The target was a bacterial protein of the glutaredoxin family, and the binder was a nanobody. The site combined exposed tryptophans on the target's loops with a polar, partly acidic helical stretch.

Target sequence: MLKVYAWNVCPHCKKTVDWLQTHKIPFQYLEIEEQPQEVIQQVIDANGGVDWVVPTLEYNGQWRKGQVFDPIRLEADLREWKLI

Starting nanobody: QVQLQESGGGLVQAGGSLRLSCAASGRIPRILWMGWYRQAPGKEREFVATITHRGVTDYADSVKGRFTISRDNAKNTVYLQMNSLKPEDTAVYYCAADILLEPSEDYPVTFRRYWGQGTQVTVSS

This is the structural model for those sequences.
């Protein structure tokens, strides 16, 4: 299942979640402040190991590093993962 | 500029206790979590304990029941109470934190990992 690591006051996180809901894509929302440290480390590694960014997405061991909300790029990335 | 400074390390006999402190200083908009990692000679740095902004704690299995992390919000300081210490707890203990960089409407929320310089804990048998 698609996982969305996000922060509840992050505008780009909100836009990403809204887009996924509007397009009926199943996902698990994971609040970053509530994750155990081993999970946070996976998010850090997906972002290159120093500065890291939300929202960060994961599906079947594949990671999409944090970035600005861009619906064209998000759609293309989800098509690559066969989620749409 | 954020700095993390550890204190409280030292030499102690097995079964003894130590209390580590880590103070964060500088401009600190939001600390996501603060905590402790440790590194013994010839080994990789390993997770020990964290406490989040909301007070949620997490511990490595090897220290559960013996170590307690706590936070003093007024001082931007975390403490690690280490009881029932064992020789295998011998390591350099590093304070670590992920801290929010200045938020911006034009950029997604970004965090940076900060590390202290480390404090030596040695547990003799």
């Amino acid at each position: 299942m698609l996982k969305v690591y996000a922060w509840n006051v992050c505008p780009h996180c909100k836009k990403t979640v809204d887009w996924l809901q509007t397009h009926k894509i199943p996902f698990q929302y994971l609040e970053i402040e509530e994750q155990p440290q081993e999970v946070i480390q996976q998010v850090i590694d997906a972002n290159g190991g120093v500065d890291w960014v939300v929202p960060t997405l994961e599906y079947n061991g594949q990671w999409r590093k944090g970035q600005v909300f861009d619906p064209i790029r998000l759609e293309a990335d989800l098509r690559e993962w066969k989620l749409i | 500029q954020v700095q993390l400074q550890e204190s409280g390390g030292g030499l102690v006999q097995a079964g003894g206790s130590l209390r580590l402190s880590c103070a964060a200083s500088g401009r600190i908009p939001r600390i996501l979590w603060m905590g402790w990692y440790r590194q013994a000679p010839g080994k990789e740095r390993e997770f020990v304990a964290t406490i989040t902004h909301r007070g949620v704690t997490d511990y490595a299995d090897s220290v559960k029941g013996r170590f307690t992390i706590s936070r003093d919000n007024a001082k931007n300081t975390v403490y690690l109470q280490m009881n029932s210490l064992k020789p295998e707890d011998t390591a350099v203990y590093y304070c670590a934190a992920d801290i929010l960089l200045e938020p911006s409407e034009d950029y997604p929320v970004t965090f940076r990992r900060y590390w202290g310089q480390g404090t030596q804990v040695t547990v003799s048998s």

All structures and binding effects here were inferred by computation, not observed. Numbering is sequential along each chain.

Initially, the nanobody's CDR3 lay across target W7, H12 and the segment from D51 to V54, while CDR1, CDR2 and the framework met target E33 and Q37. Each candidate was made from the best design so far, the template.

## Candidate 1: T50H, R112Y

With T50H and R112Y, predicted affinity fell, and the starting design stayed. Binder T50 had rested against target Q37, and binder R112 had formed a salt bridge with target D51. Tyrosine cannot supply that charge, but without a reliable pose, neither mutation could be singled out.

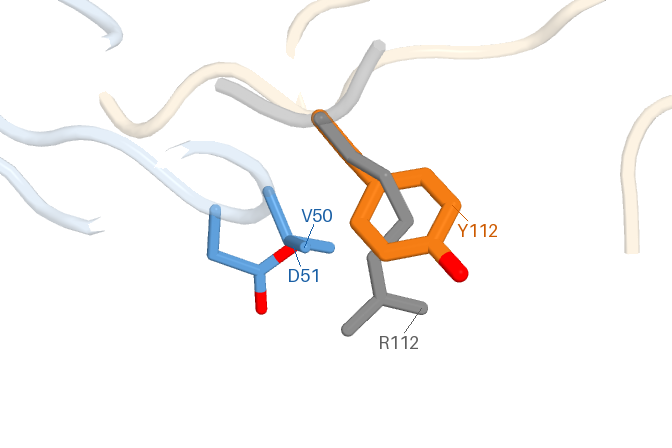
R112Y laid onto the template's pose, with the old side chain gray, the new one orange, and target V50 and D51 blue. In every panel, a dashed line is a polar contact in that particular model; only those that persist from model to model count as bonds in the text.

## Candidate 2: D98S, F111M

D98S with F111M underperformed the template in silico. Both original CDR3 residues had touched and hydrogen-bonded to target W52, F111 bonding backbone to backbone. The new contacts were uncertain, though a shorter serine and a ringless methionine may have fitted the tryptophan less snugly.

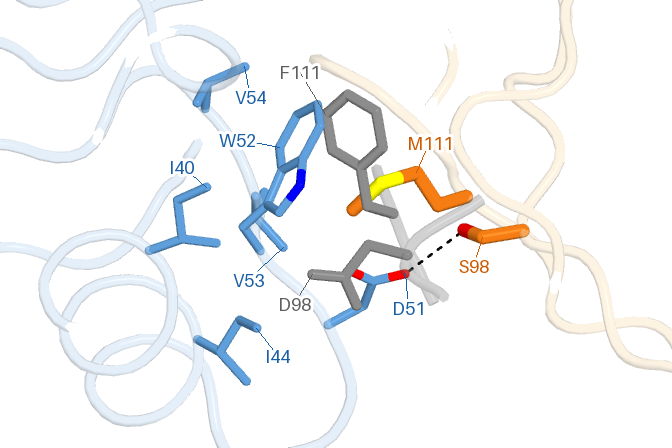
D98S and F111M near target I40, I44 and W52.

## Candidate 3: R30Y

R30Y was predicted to bind better and became the template. In CDR1, arginine had leaned on target W7 and formed a salt bridge with target E33. Tyrosine kept both partners, now through a hydrogen bond to the glutamate, and binder R54 also settled against that residue. An aromatic ring plausibly suited the tryptophan better than a flexible chain.

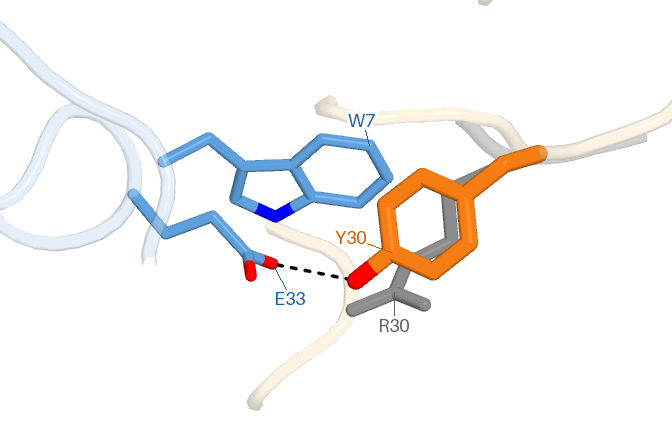
R30Y with target W7 and E33.

## Candidate 4: R113N

Predicted affinity fell sharply with R113N, which was dropped. The CDR3 arginine had hydrogen-bonded to target Q41. Asparagine may have been too short to reach, although no dependable structure emerged to confirm this.

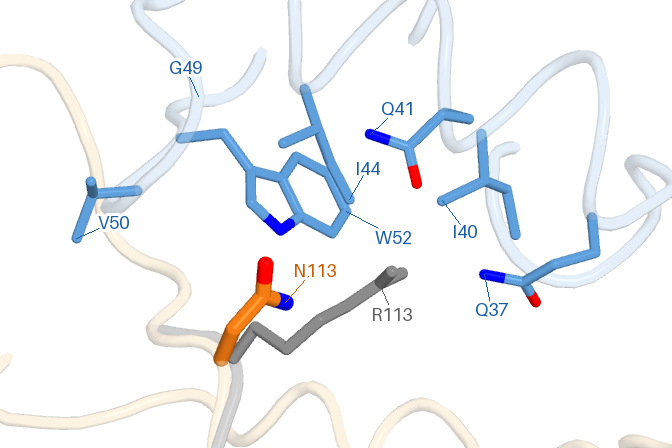
R113N laid onto the template's pose, near target Q37, Q41 and I44.

## Candidate 5: D98M

D98M left predicted affinity about level, so the template stood. Methionine still touched target W52 but gave up aspartate's hydrogen bond, and a few other CDR3 contacts shifted or disappeared. That bond appeared dispensable, at least when a hydrophobic chain could lie against the ring.

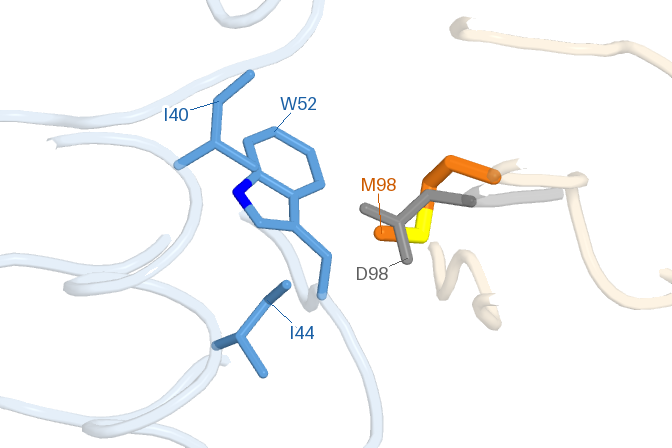
D98M beside target I40, I44 and W52.

## Candidate 6: Y30H, L101K

Together, Y30H and L101K were predicted to bind far worse and were discarded. Binder Y30 had engaged target W7 and E33, whereas binder L101 only grazed target D51. Histidine's smaller ring may have bridged those first two partners poorly, but the candidate could not be placed reliably, and lysine may have contributed.

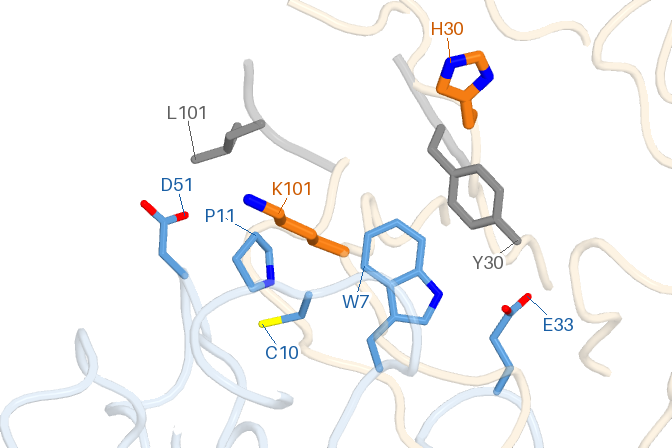
Y30H and L101K laid onto the template's pose, with target W7, E33 and D51.

## Candidate 7: P108N

P108N underperformed by a wide margin in silico, so proline stayed. Its ring had nestled against target V53, Q67 and V68. The new arrangement was unresolved, but since proline restricts the backbone, asparagine may have cost both nonpolar contact and the shape of CDR3.

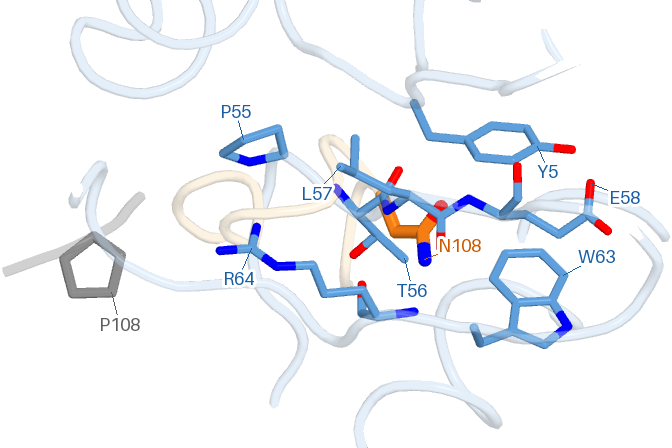
P108N laid onto the template's pose, with target Y5, P55 and W63.

## Candidate 8: Y107I, F111V

Combining Y107I with F111V made predicted affinity fall steeply, and neither was kept. Binder Y107 had merely brushed target H12 and V68, while binder F111 had touched both target W7 and W52. Valine was probably too small to span the tryptophans, though an uncertain pose and the second mutation left that unproven.

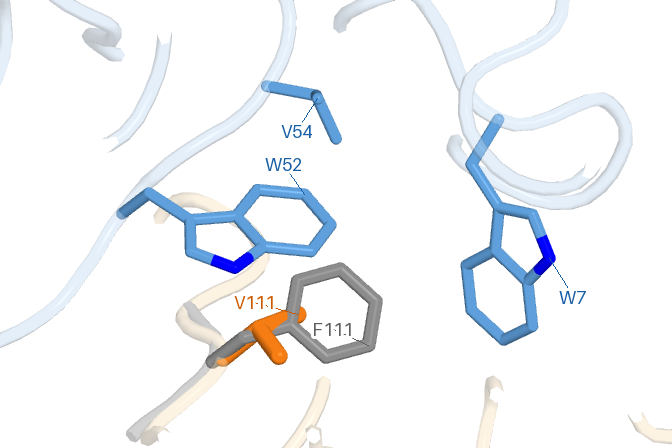
F111V with target W7, W52 and V54.

## Candidate 9: D98F, F111A

The pair D98F and F111A was predicted to bind much worse than the template. Both positions had faced target W52, and no trustworthy model showed their new contacts. Perhaps a ring at 98 could not replace the one removed from 111, or perhaps it crowded the site itself.

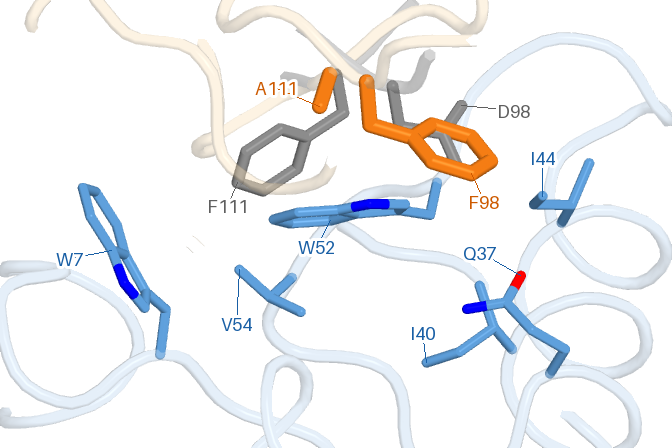
D98F and F111A near target W7, I40, I44 and W52.

## Candidate 10: D106R, V109A

Predicted affinity rose with D106R and V109A, and both joined Y30 in the template. Alanine lost valine's side-chain contact with target V54 but preserved the backbone hydrogen bond to it, and still touched target W7 and C10. Binder position 106, previously just skimming target V68, gained a hydrogen bond from its backbone to target H12, which binder P108 now touched too. The loop may have seated better, though neither mutation was tested alone.

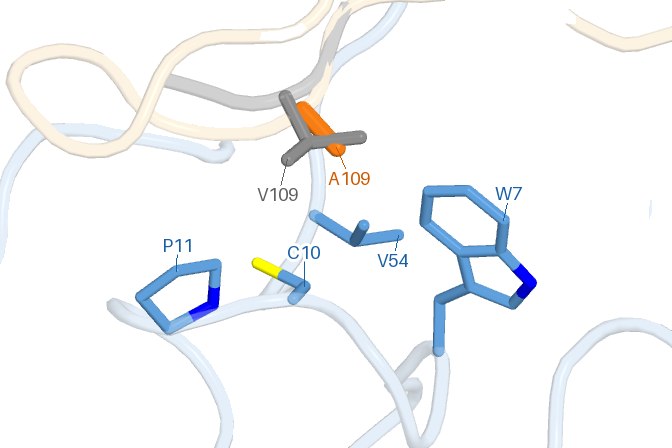
V109A among target W7, C10, P11 and V54.

## Candidate 11: Y30I, R54S

Y30I plus R54S underperformed in silico and was set aside. Isoleucine retained contact with target W7 but lost tyrosine's hold on target E33. In CDR2, serine replaced arginine's salt bridges to target E33 and E34 with hydrogen bonds to E33 alone. Either change could have loosened the grip on this acidic patch.

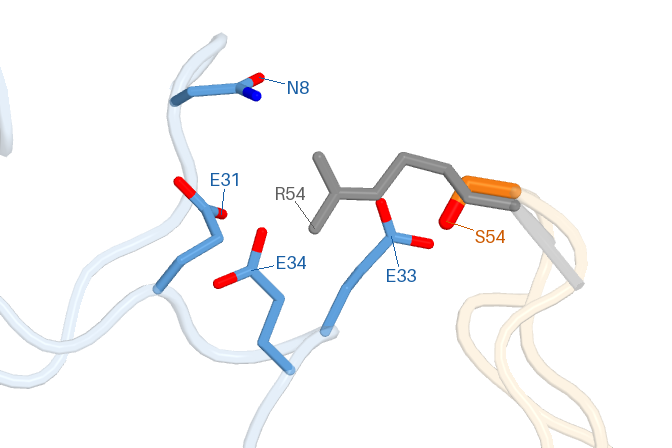
R54S near target E31, E33 and E34.

## Candidate 12: L101H, R106E

L101H and R106E brought a large fall in predicted affinity, leaving the template unchanged. Histidine found no steady partner where leucine had grazed target D51, and binder position 106 lost its backbone hydrogen bond to target H12. Such modest contact changes hardly explained the size of the fall; the charge reversal may have mattered.

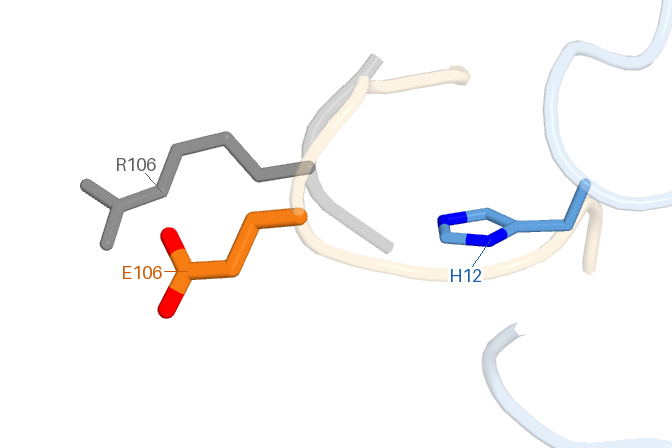
R106E beside target H12.

## Candidate 13: W33F, T52S

The candidate carrying W33F and T52S outperformed the template in silico and replaced it. In CDR1, tryptophan had lain against target Q37, whereas phenylalanine met target E33, I40 and W52. In CDR2, serine kept threonine's contact with target E33 and added a hydrogen bond, as did the backbones of binder H53 and R54, although binder Y30 lost its own. Together, the smaller side chains may have let both loops settle closer.

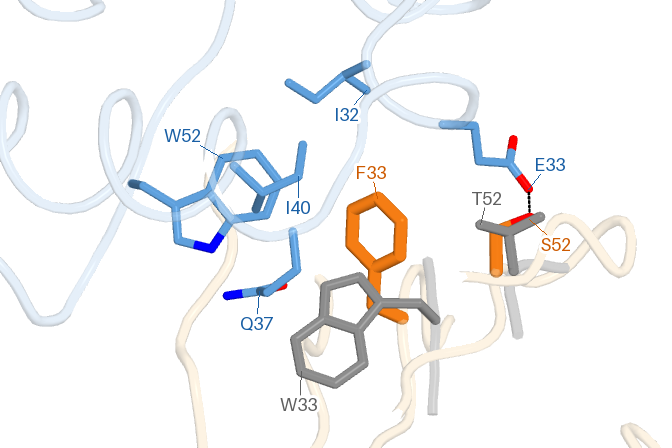
W33F and T52S with target E33, Q37, I40 and W52.

## Candidate 14: R106Y, F111V

R106Y with F111V was predicted to bind far worse and was not adopted. Binder position 106 only brushed target H12 and V68, before and after. Valine kept the backbone bond to target W52 but no longer reached target W7, and binder L32 lost that tryptophan too. This pointed toward the missing phenyl ring without isolating it.

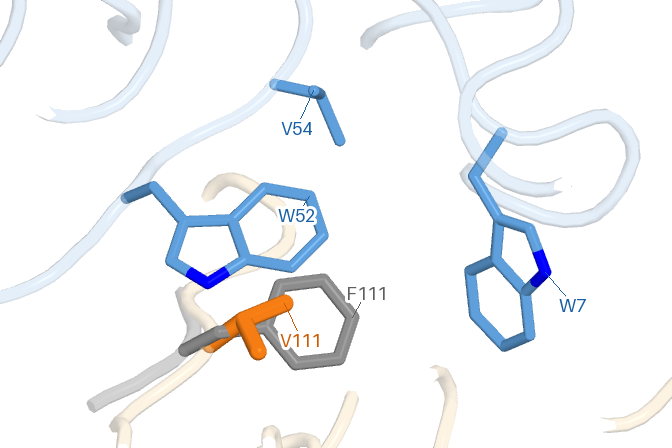
F111V alongside target W7, W52 and V54.

## Candidate 15: D98H

D98H roughly matched the template in silico, and aspartate was retained. Histidine reproduced both the contact and the hydrogen bond with target W52. Taken with the methionine result, this suggested that the position did not need a negative charge.

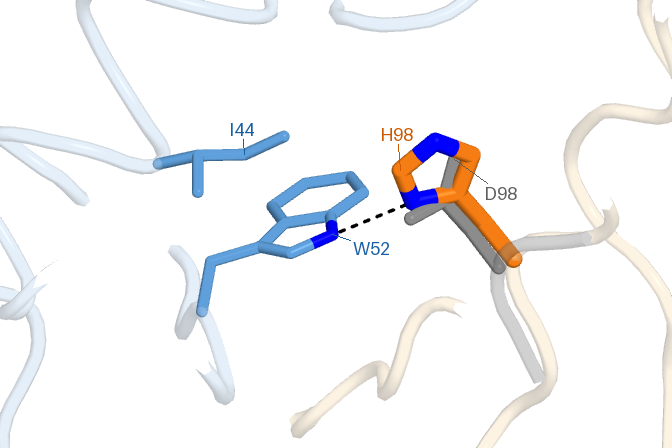
D98H next to target I44 and W52.

## Candidate 16: S52N, F111E

With S52N and F111E, predicted affinity fell far below the template's. No convincing pose was found. Glutamate presumably put an unwelcome charge between target W7 and W52, while asparagine may have disturbed serine's hydrogen bond to target E33.

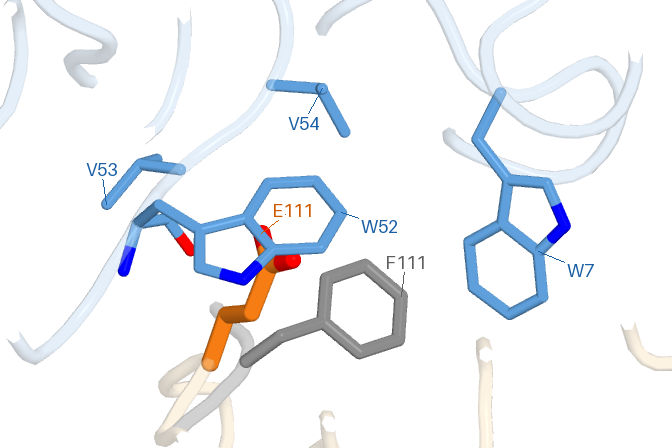
F111E laid onto the template's pose, near target W7 and W52.

## Candidate 17: T110N

T110N made little difference to predicted affinity and was not carried forward. Asparagine rested against target V53 just as threonine had, suggesting that either small polar side chain served this CDR3 position.

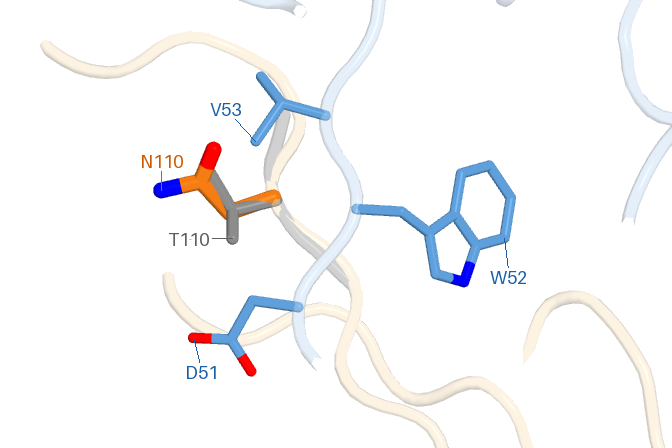
T110N with target D51, W52 and V53.

## Candidate 18: R54S

On its own, R54S was predicted to bind about as well as the template, which stayed. Serine gave up the salt bridges to target E33 and E34 but hydrogen-bonded to E33 through both backbone and side chain. That made Y30I the likelier cause of the fall in candidate 11, although the templates differed.

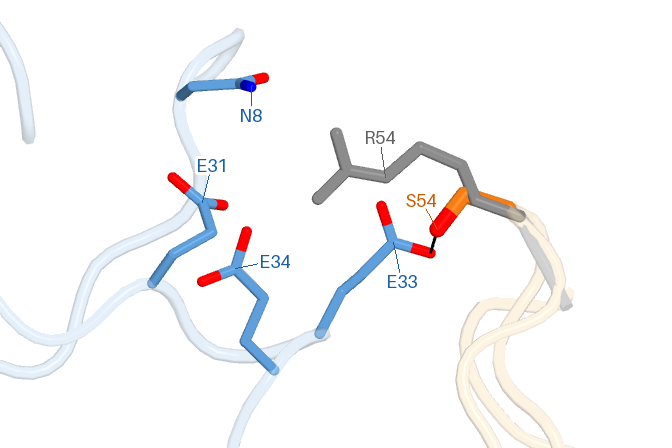
R54S beside target N8, E31, E33 and E34.

## What the predictions favored

The best design was candidate 13, which carried R30Y, W33F, T52S, D106R and V109A and was predicted to bind far better than the start.

Final nanobody: QVQLQESGGGLVQAGGSLRLSCAASGRIPYILFMGWYRQAPGKEREFVATISHRGVTDYADSVKGRFTISRDNAKNTVYLQMNSLKPEDTAVYYCAADILLEPSERYPATFRRYWGQGTQVTVSS

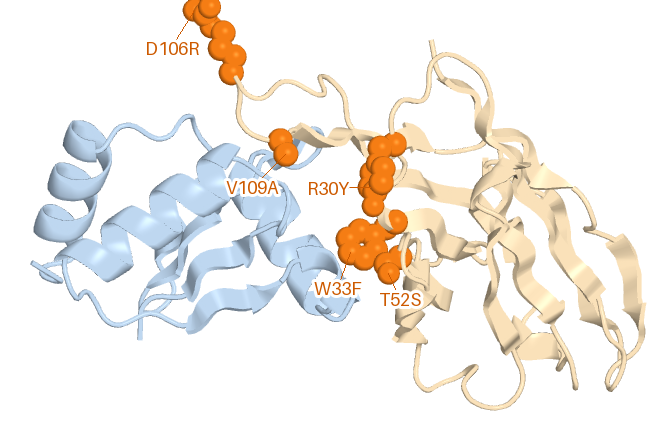
The final complex, with the target pale blue, the binder pale orange, and side chains that differ from the start as orange spheres.

The predictions favored aromatic side chains against target W7 and W52, supplied by binder Y30, F33 and F111. They also favored hydrogen bonds from CDR2, including binder S52, to target E33. In CDR3, they preferred proline at 108 and accepted a small alanine at 109, alongside R106, with backbone bonds to target W52 and V54 intact. Binder positions 54, 98 and 110 tolerated the single substitutions tried.

The changes to avoid were asparagine in place of binder P108 or R113, although the latter's bond to target Q41 was absent from the final model. Replacing binder F111 also looked unwise: predicted affinity fell every time its ring was removed, though always alongside a second mutation.